# Nanobody substitutions against a Nocardia DUF4254 domain-containing protein

The nanobody covered a mostly helical surface of its target, a DUF4254 domain-containing protein from Nocardia. This surface combined aliphatic and charged side chains with a neighbouring loop and a helical patch bearing two adjacent tryptophans.

Target sequence: MTAWSSPGRGEDLAWPGQDGLLAAIRGQHIGPHPIAGWAHELGILHTRLLDHPAGHETRSRRARVIQAIDRWLQPRLPSPHRAARAYPETGGVLVDRIAATQVRAWWLLMTYPADDTRVHGAWDQLAVLVDAYNDLVTGLDRRTYRLPTTPTLLASA

Starting nanobody: EVQLVESGGGLVQPGGSLRLSCAASGFDFEYYSMSWVRQAPGKGLEWVATISLDGEFRDYVDSVQGRFTISRDNAKKSLYLQMNSLRAEDTAVYYCARVDMGMFFGGLDKAKRGQGTLVTVSS

Folding the sequences together gives this model.
Amino acid sequence: MTAWSSPGRGEDLAWPGQDGLLAAIRGQHIGPHPIAGWAHELGILHTRLLDHPAGHETRSRRARVIQAIDRWLQPRLPSPHRAARAYPETGGVLVDRIAATQVRAWWLLMTYPADDTRVHGAWDQLAVLVDAYNDLVTGLDRRTYRLPTTPTLLASA
Amino acid sequence: EVQLVESGGGLVQPGGSLRLSCAASGFDFEYYSMSWVRQAPGKGLEWVATISLDGEFRDYVDSVQGRFTISRDNAKKSLYLQMNSLRAEDTAVYYCARVDMGMFFGGLDKAKRGQGTLVTVSS
């Protein structure tokens, strides 16, 4: 999707749809949207962390990708209304949680029988996060949500 | 259609070097993380290295760390593997692979990969 490389004037920020985000995390189809590329990388990093949970370089890269998402989003978000609700985490953190949860859900599906309660629980958790993603995107577009500030961006420069 | 064509394999003495190349077409190469995997004679596939889409993060299996360097050129839609200090146990067919979750959870044989290029390390 290249809508953002040549957008018309006055267009709002377009987030990947839920199916596009999940496909990107899996590496099945990755469009040109920067969040899709970063979501794909988070899927790889979380997969690596399953085998090597103490992987310092992998964890450090994960943190940088979260920050990249947040830095890219911040100037592209609509100004919230004064009464907008505070969302409890940044967009980058939410995408990271979705990637982690999808990796875990796939790992459990490949490790245990499909009717195992751990498999069902993981896929239920993913559905909850996807609903939260859709709600956040809608609320940001309607200016009824605001995202937290990420003060560590200034310290890392 | 996704196409990956590996080249640069050959016969080399222990301690020698080779540079493998992979030409990609049929997909937007620059949006995907890429890997090298290998298959030694009579063995299963082994993951060797992965590089992020922007080239800024590289990860390696322990047995090649410090000897192999993965790189990419997005403008040329190409992936590379520089192999130094080669050992007999590096003998394998090497494959360029596009990374997806099925590759790691469904098995490396599910990777979208090319035909491979043979590296033989022998005196």

All structures were computer models, and every effect on binding was predicted from them rather than measured. Residues are numbered sequentially along each chain, not by an antibody scheme. Each trial made one substitution in the incumbent, the best design up to that point.

## Trial 1: Glu56Trp

With Glu56Trp in CDR2, predicted affinity was far lower than for the starting design, which remained the incumbent. Glu56 had only grazed target Arg61, yet the tryptophan variant could not be placed reliably on the target. So slight a contact explained little, although a negative charge near that arginine may have mattered.

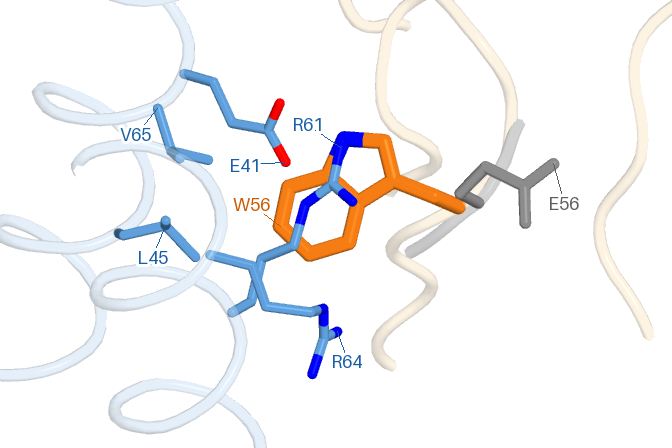
Glu56Trp overlaid on the incumbent's pose, with the old side chain in gray, the new one in orange and target residues, including Glu41, Arg61 and Arg64, in blue. Throughout, dashed lines are the polar contacts of just the one model drawn; the description keeps to bonds found in a majority of the models.

## Trial 2: Asp28Thr

The Asp28Thr variant was predicted to bind better and became the incumbent. The substitution replaced a negative charge in CDR1 with a small, neutral side chain. Neither residue made a consistent contact with the target in this comparison, so the contacts did not explain the gain.

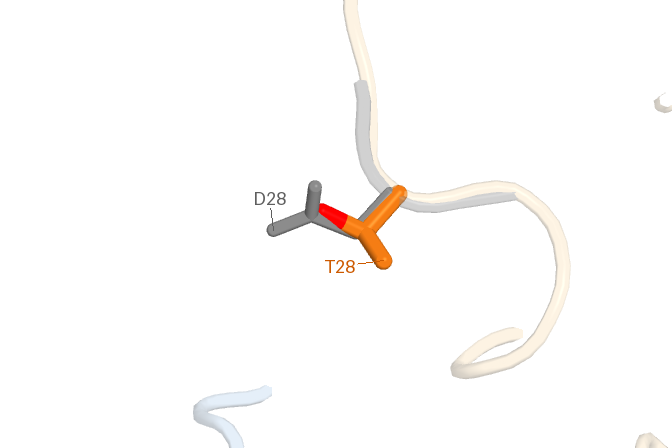
Asp28Thr, with no target residue near enough to be drawn.

## Trial 3: Phe57Ser

Phe57Ser in CDR2 gave a much lower predicted affinity and was dropped. The binder's phenylalanine had rested against target Leu45, Glu57, Thr58 and Arg61, whereas serine left the binding mode uncertain. A broad ring can cover both a leucine and the carbon portions of polar side chains, and serine probably offered too little nonpolar surface to do so.

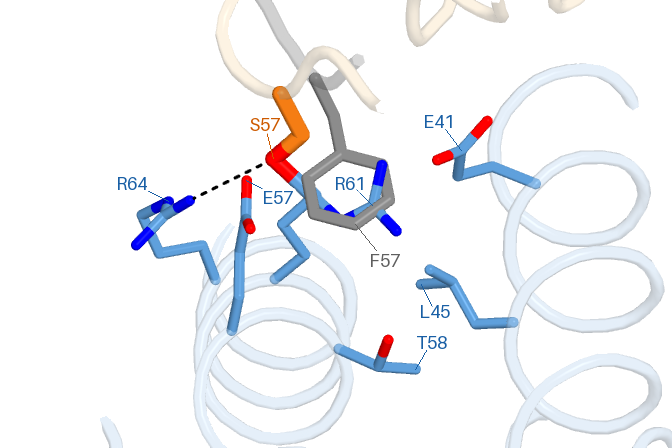
Phe57Ser among target residues including Leu45, Glu57, Thr58 and Arg61.

## Trial 4: Ser52Lys

The nanobody carrying Ser52Lys in CDR2 was predicted to bind far worse, and the incumbent stood. Ser52 had lightly touched target Glu41 and Arg61; with lysine, no dependable complex emerged. Lysine could in principle pair with the glutamate, but it may have been too long for the space or been repelled by the arginine.

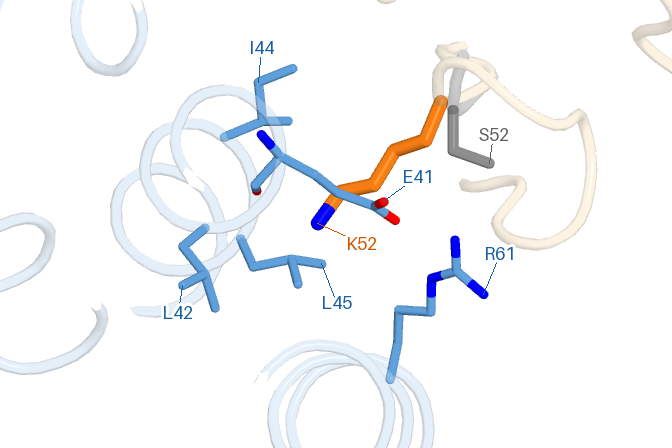
Ser52Lys overlaid on the incumbent's pose, near target Glu41, Ile44, Leu45 and Arg61.

## Trial 5: Thr50Ile

Predicted affinity was essentially unchanged by Thr50Ile in CDR2, and the substitution was not kept. Threonine had no persistent partner on the target, while isoleucine reached target Ile44. Binder Ser33 also gained a hydrogen bond to target His40. These extra contacts brought no evident net benefit.

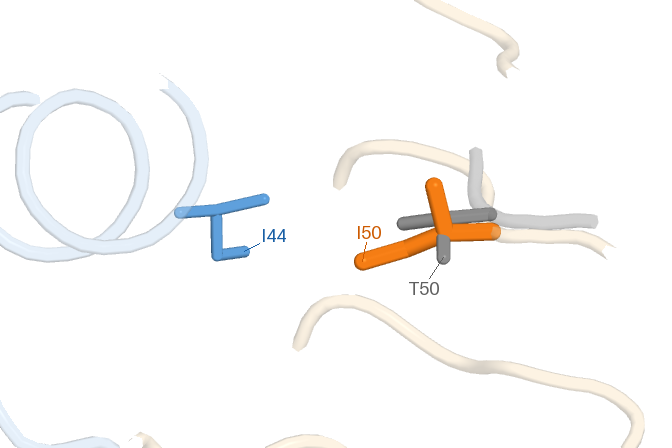
Thr50Ile beside target Ile44.

## Trial 6: Asp59Tyr

Asp59Tyr in CDR2 was set aside because its predicted affinity was far lower. The aspartate had lain against target Arg48 and formed a salt bridge with it, and the tyrosine variant had no well-defined position on the target. Loss of the charge pair was a likely cause, perhaps compounded by the bulk of the ring.

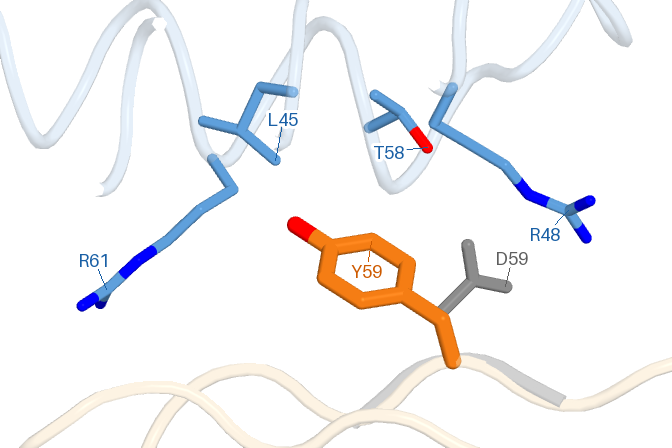
Asp59Tyr overlaid on the incumbent's pose, with target Leu45, Arg48, Thr58 and Arg61.

## Trial 7: Met101Asp

After Met101Asp in CDR3, the design was predicted to bind much worse, so methionine stayed. Met101 had nestled against target Ile25, Arg26, Val103 and Trp106, and its backbone had hydrogen-bonded to that of Arg26. The aspartate variant could not be positioned with confidence. A short, charged side chain was presumably a poor match for this largely nonpolar patch, where it would have to shed water.

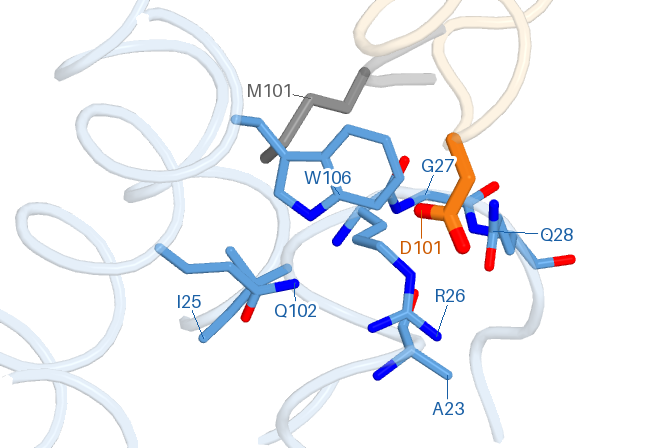
Met101Asp overlaid on the incumbent's pose, near target Ile25, Arg26, Gln102 and Trp106.

## Trial 8: Glu56Gln

Glu56Gln in CDR2 left predicted affinity far lower than the incumbent's and was discarded. Where glutamate had brushed target Arg61, glutamine yielded no trustworthy arrangement of the two proteins. Glutamine is nearly the same size as glutamate but, like the tryptophan tried earlier, is neutral. The two trials therefore suggested that the charge mattered even without a close salt bridge.

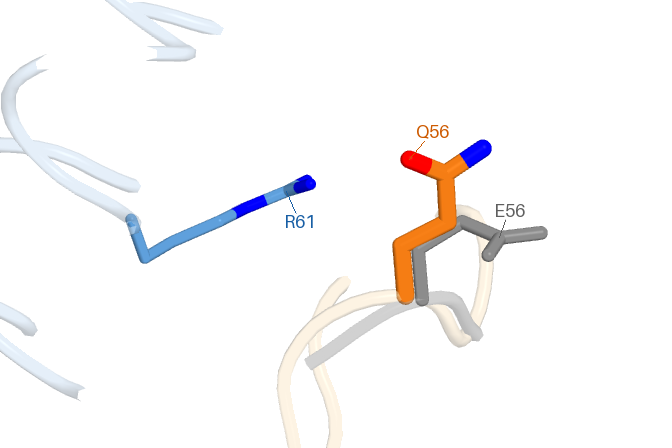
Glu56Gln overlaid on the incumbent's pose, beside target Arg61.

## Trial 9: Val99Thr

Predicted affinity was higher with Val99Thr in CDR3, which joined Asp28Thr in the incumbent. Threonine has valine's branched shape with a hydroxyl in place of one methyl, and it kept the contact with target Ile44. Elsewhere, binder Ser33 gained a hydrogen bond to target His40, while binder Met101 and Phe105 lost contact with target Ile25 and Val103, respectively. The new bond may have helped, but it had also appeared with Thr50Ile to no benefit, so the cause remained uncertain.

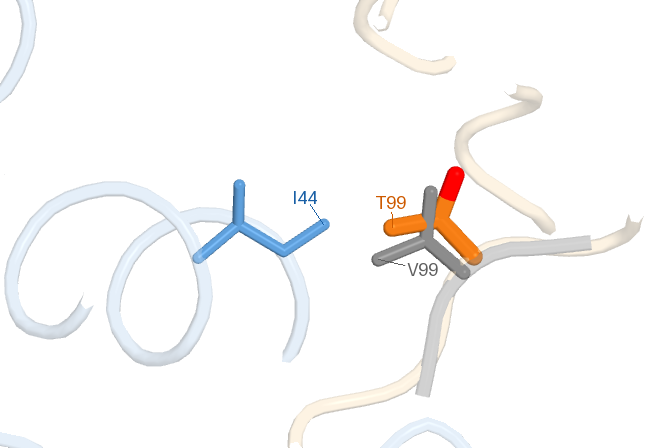
Val99Thr beside target Ile44.

## Trial 10: Met101Ala

The Met101Ala variant in CDR3 was predicted to bind far worse than the new incumbent and was not retained. Alanine preserved the backbone hydrogen bond to target Arg26 but lost methionine's packing against target Arg26, Val103 and Trp106. Together with Met101Asp, this implied that the position needed a long, nonpolar side chain and that the backbone bond alone was insufficient.

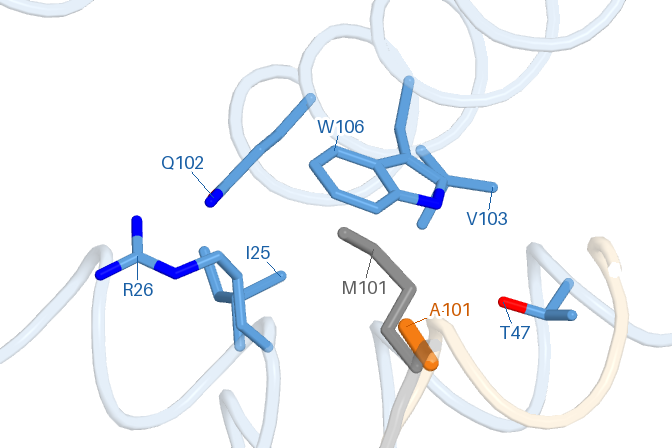
Met101Ala among target residues including Ile25, Arg26, Val103 and Trp106.

## Trial 11: Phe57Arg

For Phe57Arg in CDR2, predicted affinity was much lower, and phenylalanine was kept. The ring's contacts with target Leu45, Glu57, Thr58 and Arg61 gave way to an unresolved binding mode. Arginine is large and might have paired with target Glu57, but it also brought a positive charge towards target Arg61. Given the similar outcome with serine, the site appeared to favor a broad hydrophobic face.

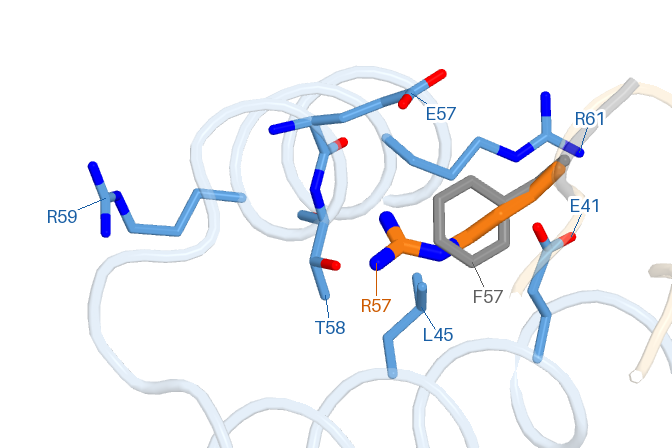
Phe57Arg overlaid on the incumbent's pose, near target Leu45, Glu57, Thr58 and Arg61.

## Trial 12: Asp100Gln

With Asp100Gln in CDR3, the nanobody was predicted to bind worse, leaving the incumbent in place. Aspartate had sat against target Gly27, whereas glutamine only skimmed target Arg26, Gly27 and Gln28. Binder Ser33 also lost its recently gained hydrogen bond to target His40. The shorter side chain may have fitted this loop more closely, though length and charge changed together.

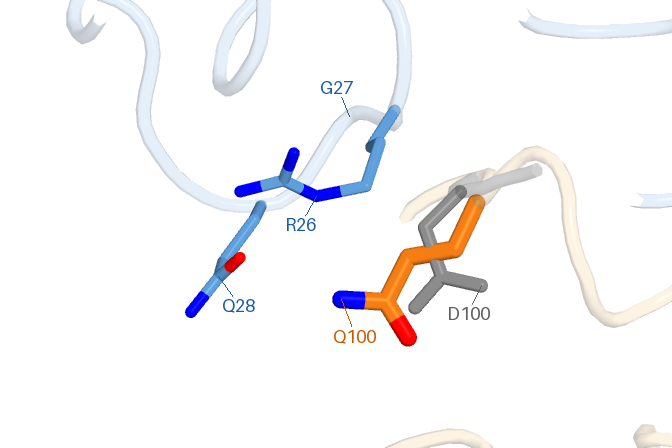
Asp100Gln beside target Arg26, Gly27 and Gln28.

## Trial 13: Tyr32Thr

Tyr32Thr in CDR1 gave a higher predicted affinity and was carried forward with Asp28Thr and Val99Thr. Tyrosine had leaned on target Ile30 and hydrogen-bonded to its backbone, while threonine made only glancing contact with target Ile30 and His40. The neighbouring binder residue, Tyr31, exchanged its contact with target Gly31 for contacts with target His33 and Pro34.

Binder Asp54 was also no longer close to the like-charged target Glu41, and binder Ser33 lost its additional hydrogen bond to target His40. The smaller residue may have let the nanobody settle differently, with new packing and less repulsion outweighing the lost bonds.

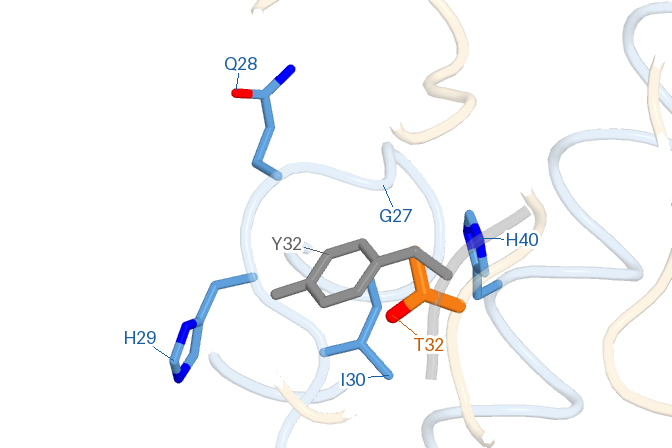
Tyr32Thr near target Gly27, Gln28, His29, Ile30 and His40.

## Trial 14: Asp54Asn

The Asp54Asn variant in CDR2 was predicted to bind far worse and went no further. Asp54 had formed a salt bridge with target Arg61, and with asparagine the modelled complex became unreliable. Because the amide is close to the acid in size and shape, the missing negative charge was the most plausible explanation.

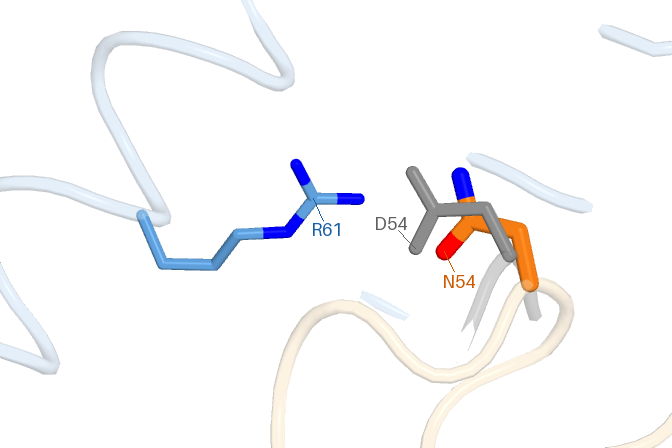
Asp54Asn beside target Arg61.

## Trial 15: Phe104Arg

Predicted affinity was far lower with Phe104Arg in CDR3, so the incumbent was unchanged. Phenylalanine had lain across target Thr47 and Arg48. Arginine kept only the Thr47 contact and added a salt bridge to target Asp51.

Binder Trp47, a framework residue, lost its contact with target Arg48, and binder Phe105 lost target Thr47. Meanwhile, binder Ser33 and Asp59 gained packing against target Ile44 and Arg48, respectively. The salt bridge and these gains apparently could not compensate for the disturbed aromatic packing.

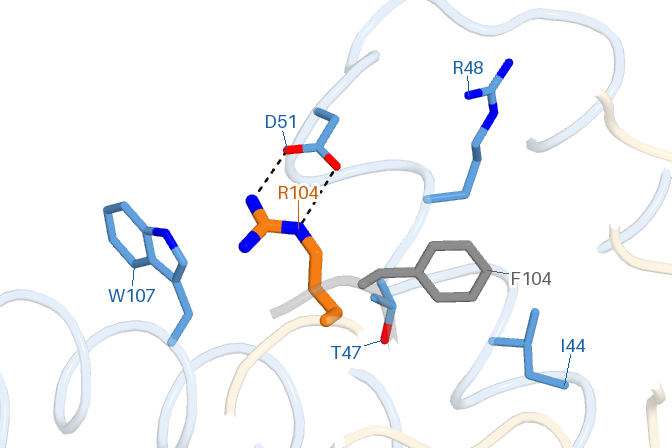
Phe104Arg among target Ile44, Thr47, Arg48, Asp51 and Trp107.

## Trial 16: Ser33Lys

The design with Ser33Lys in CDR1 was predicted to bind much worse and was not adopted. Serine had fitted against target His40 and hydrogen-bonded to it through the binder backbone. No convincing placement was found with lysine, whose long, charged side chain probably obstructed this close approach.

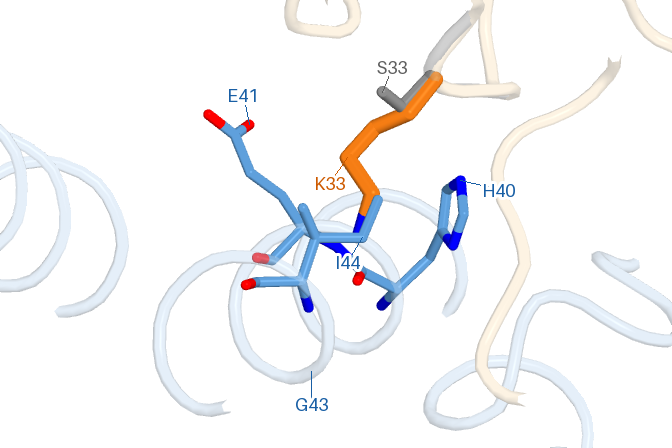
Ser33Lys overlaid on the incumbent's pose, with target His40, Glu41, Gly43 and Ile44.

## Asp28Thr, Tyr32Thr and Val99Thr together

The best design overall was the incumbent from trial 13, which carried these three substitutions and was predicted to bind far better than the start. Its interface was modelled with confidence. In that model binder Thr28 rested on target Pro32, a contact not established when the threonine was introduced.

Final nanobody: EVQLVESGGGLVQPGGSLRLSCAASGFTFEYTSMSWVRQAPGKGLEWVATISLDGEFRDYVDSVQGRFTISRDNAKKSLYLQMNSLRAEDTAVYYCARTDMGMFFGGLDKAKRGQGTLVTVSS

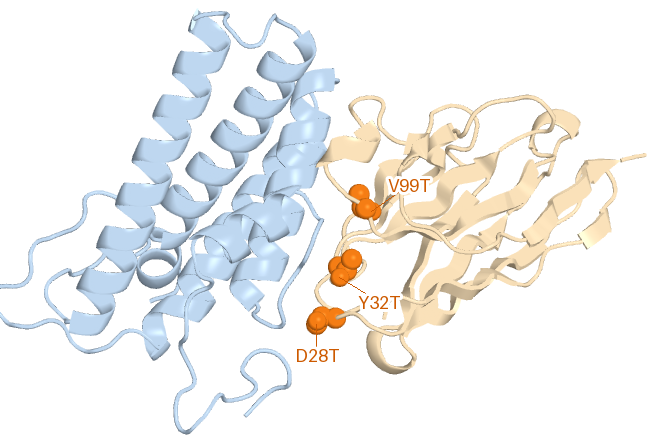
The whole final complex, with the target in pale blue, the binder in pale orange and the side chains from Asp28Thr, Tyr32Thr and Val99Thr as orange spheres.

## What the target wanted from a binder

The predictions favored large hydrophobic side chains at three tested binder positions: Phe57 against target Leu45 and its neighbours, Met101 against target Val103 and Trp106, and Phe104 across target Thr47 and Arg48. Binder Tyr31, Trp47, Leu53 and Phe105 supplied further packing but were never varied.

They also favored an acidic CDR2, with binder Asp54 paired to target Arg61, binder Asp59 paired to target Arg48, and binder Glu56 near target Arg61. Elsewhere on the binder, compact polar residues were preferred among those tried: serine at 33 and 52, threonine at 28, 32 and 99, and aspartate at 100.

The changes to avoid, according to these predictions, were neutralizing those CDR2 acids, putting lysine in place of either serine, and trading the hydrophobic anchors for small or charged residues, even when the trade created a salt bridge.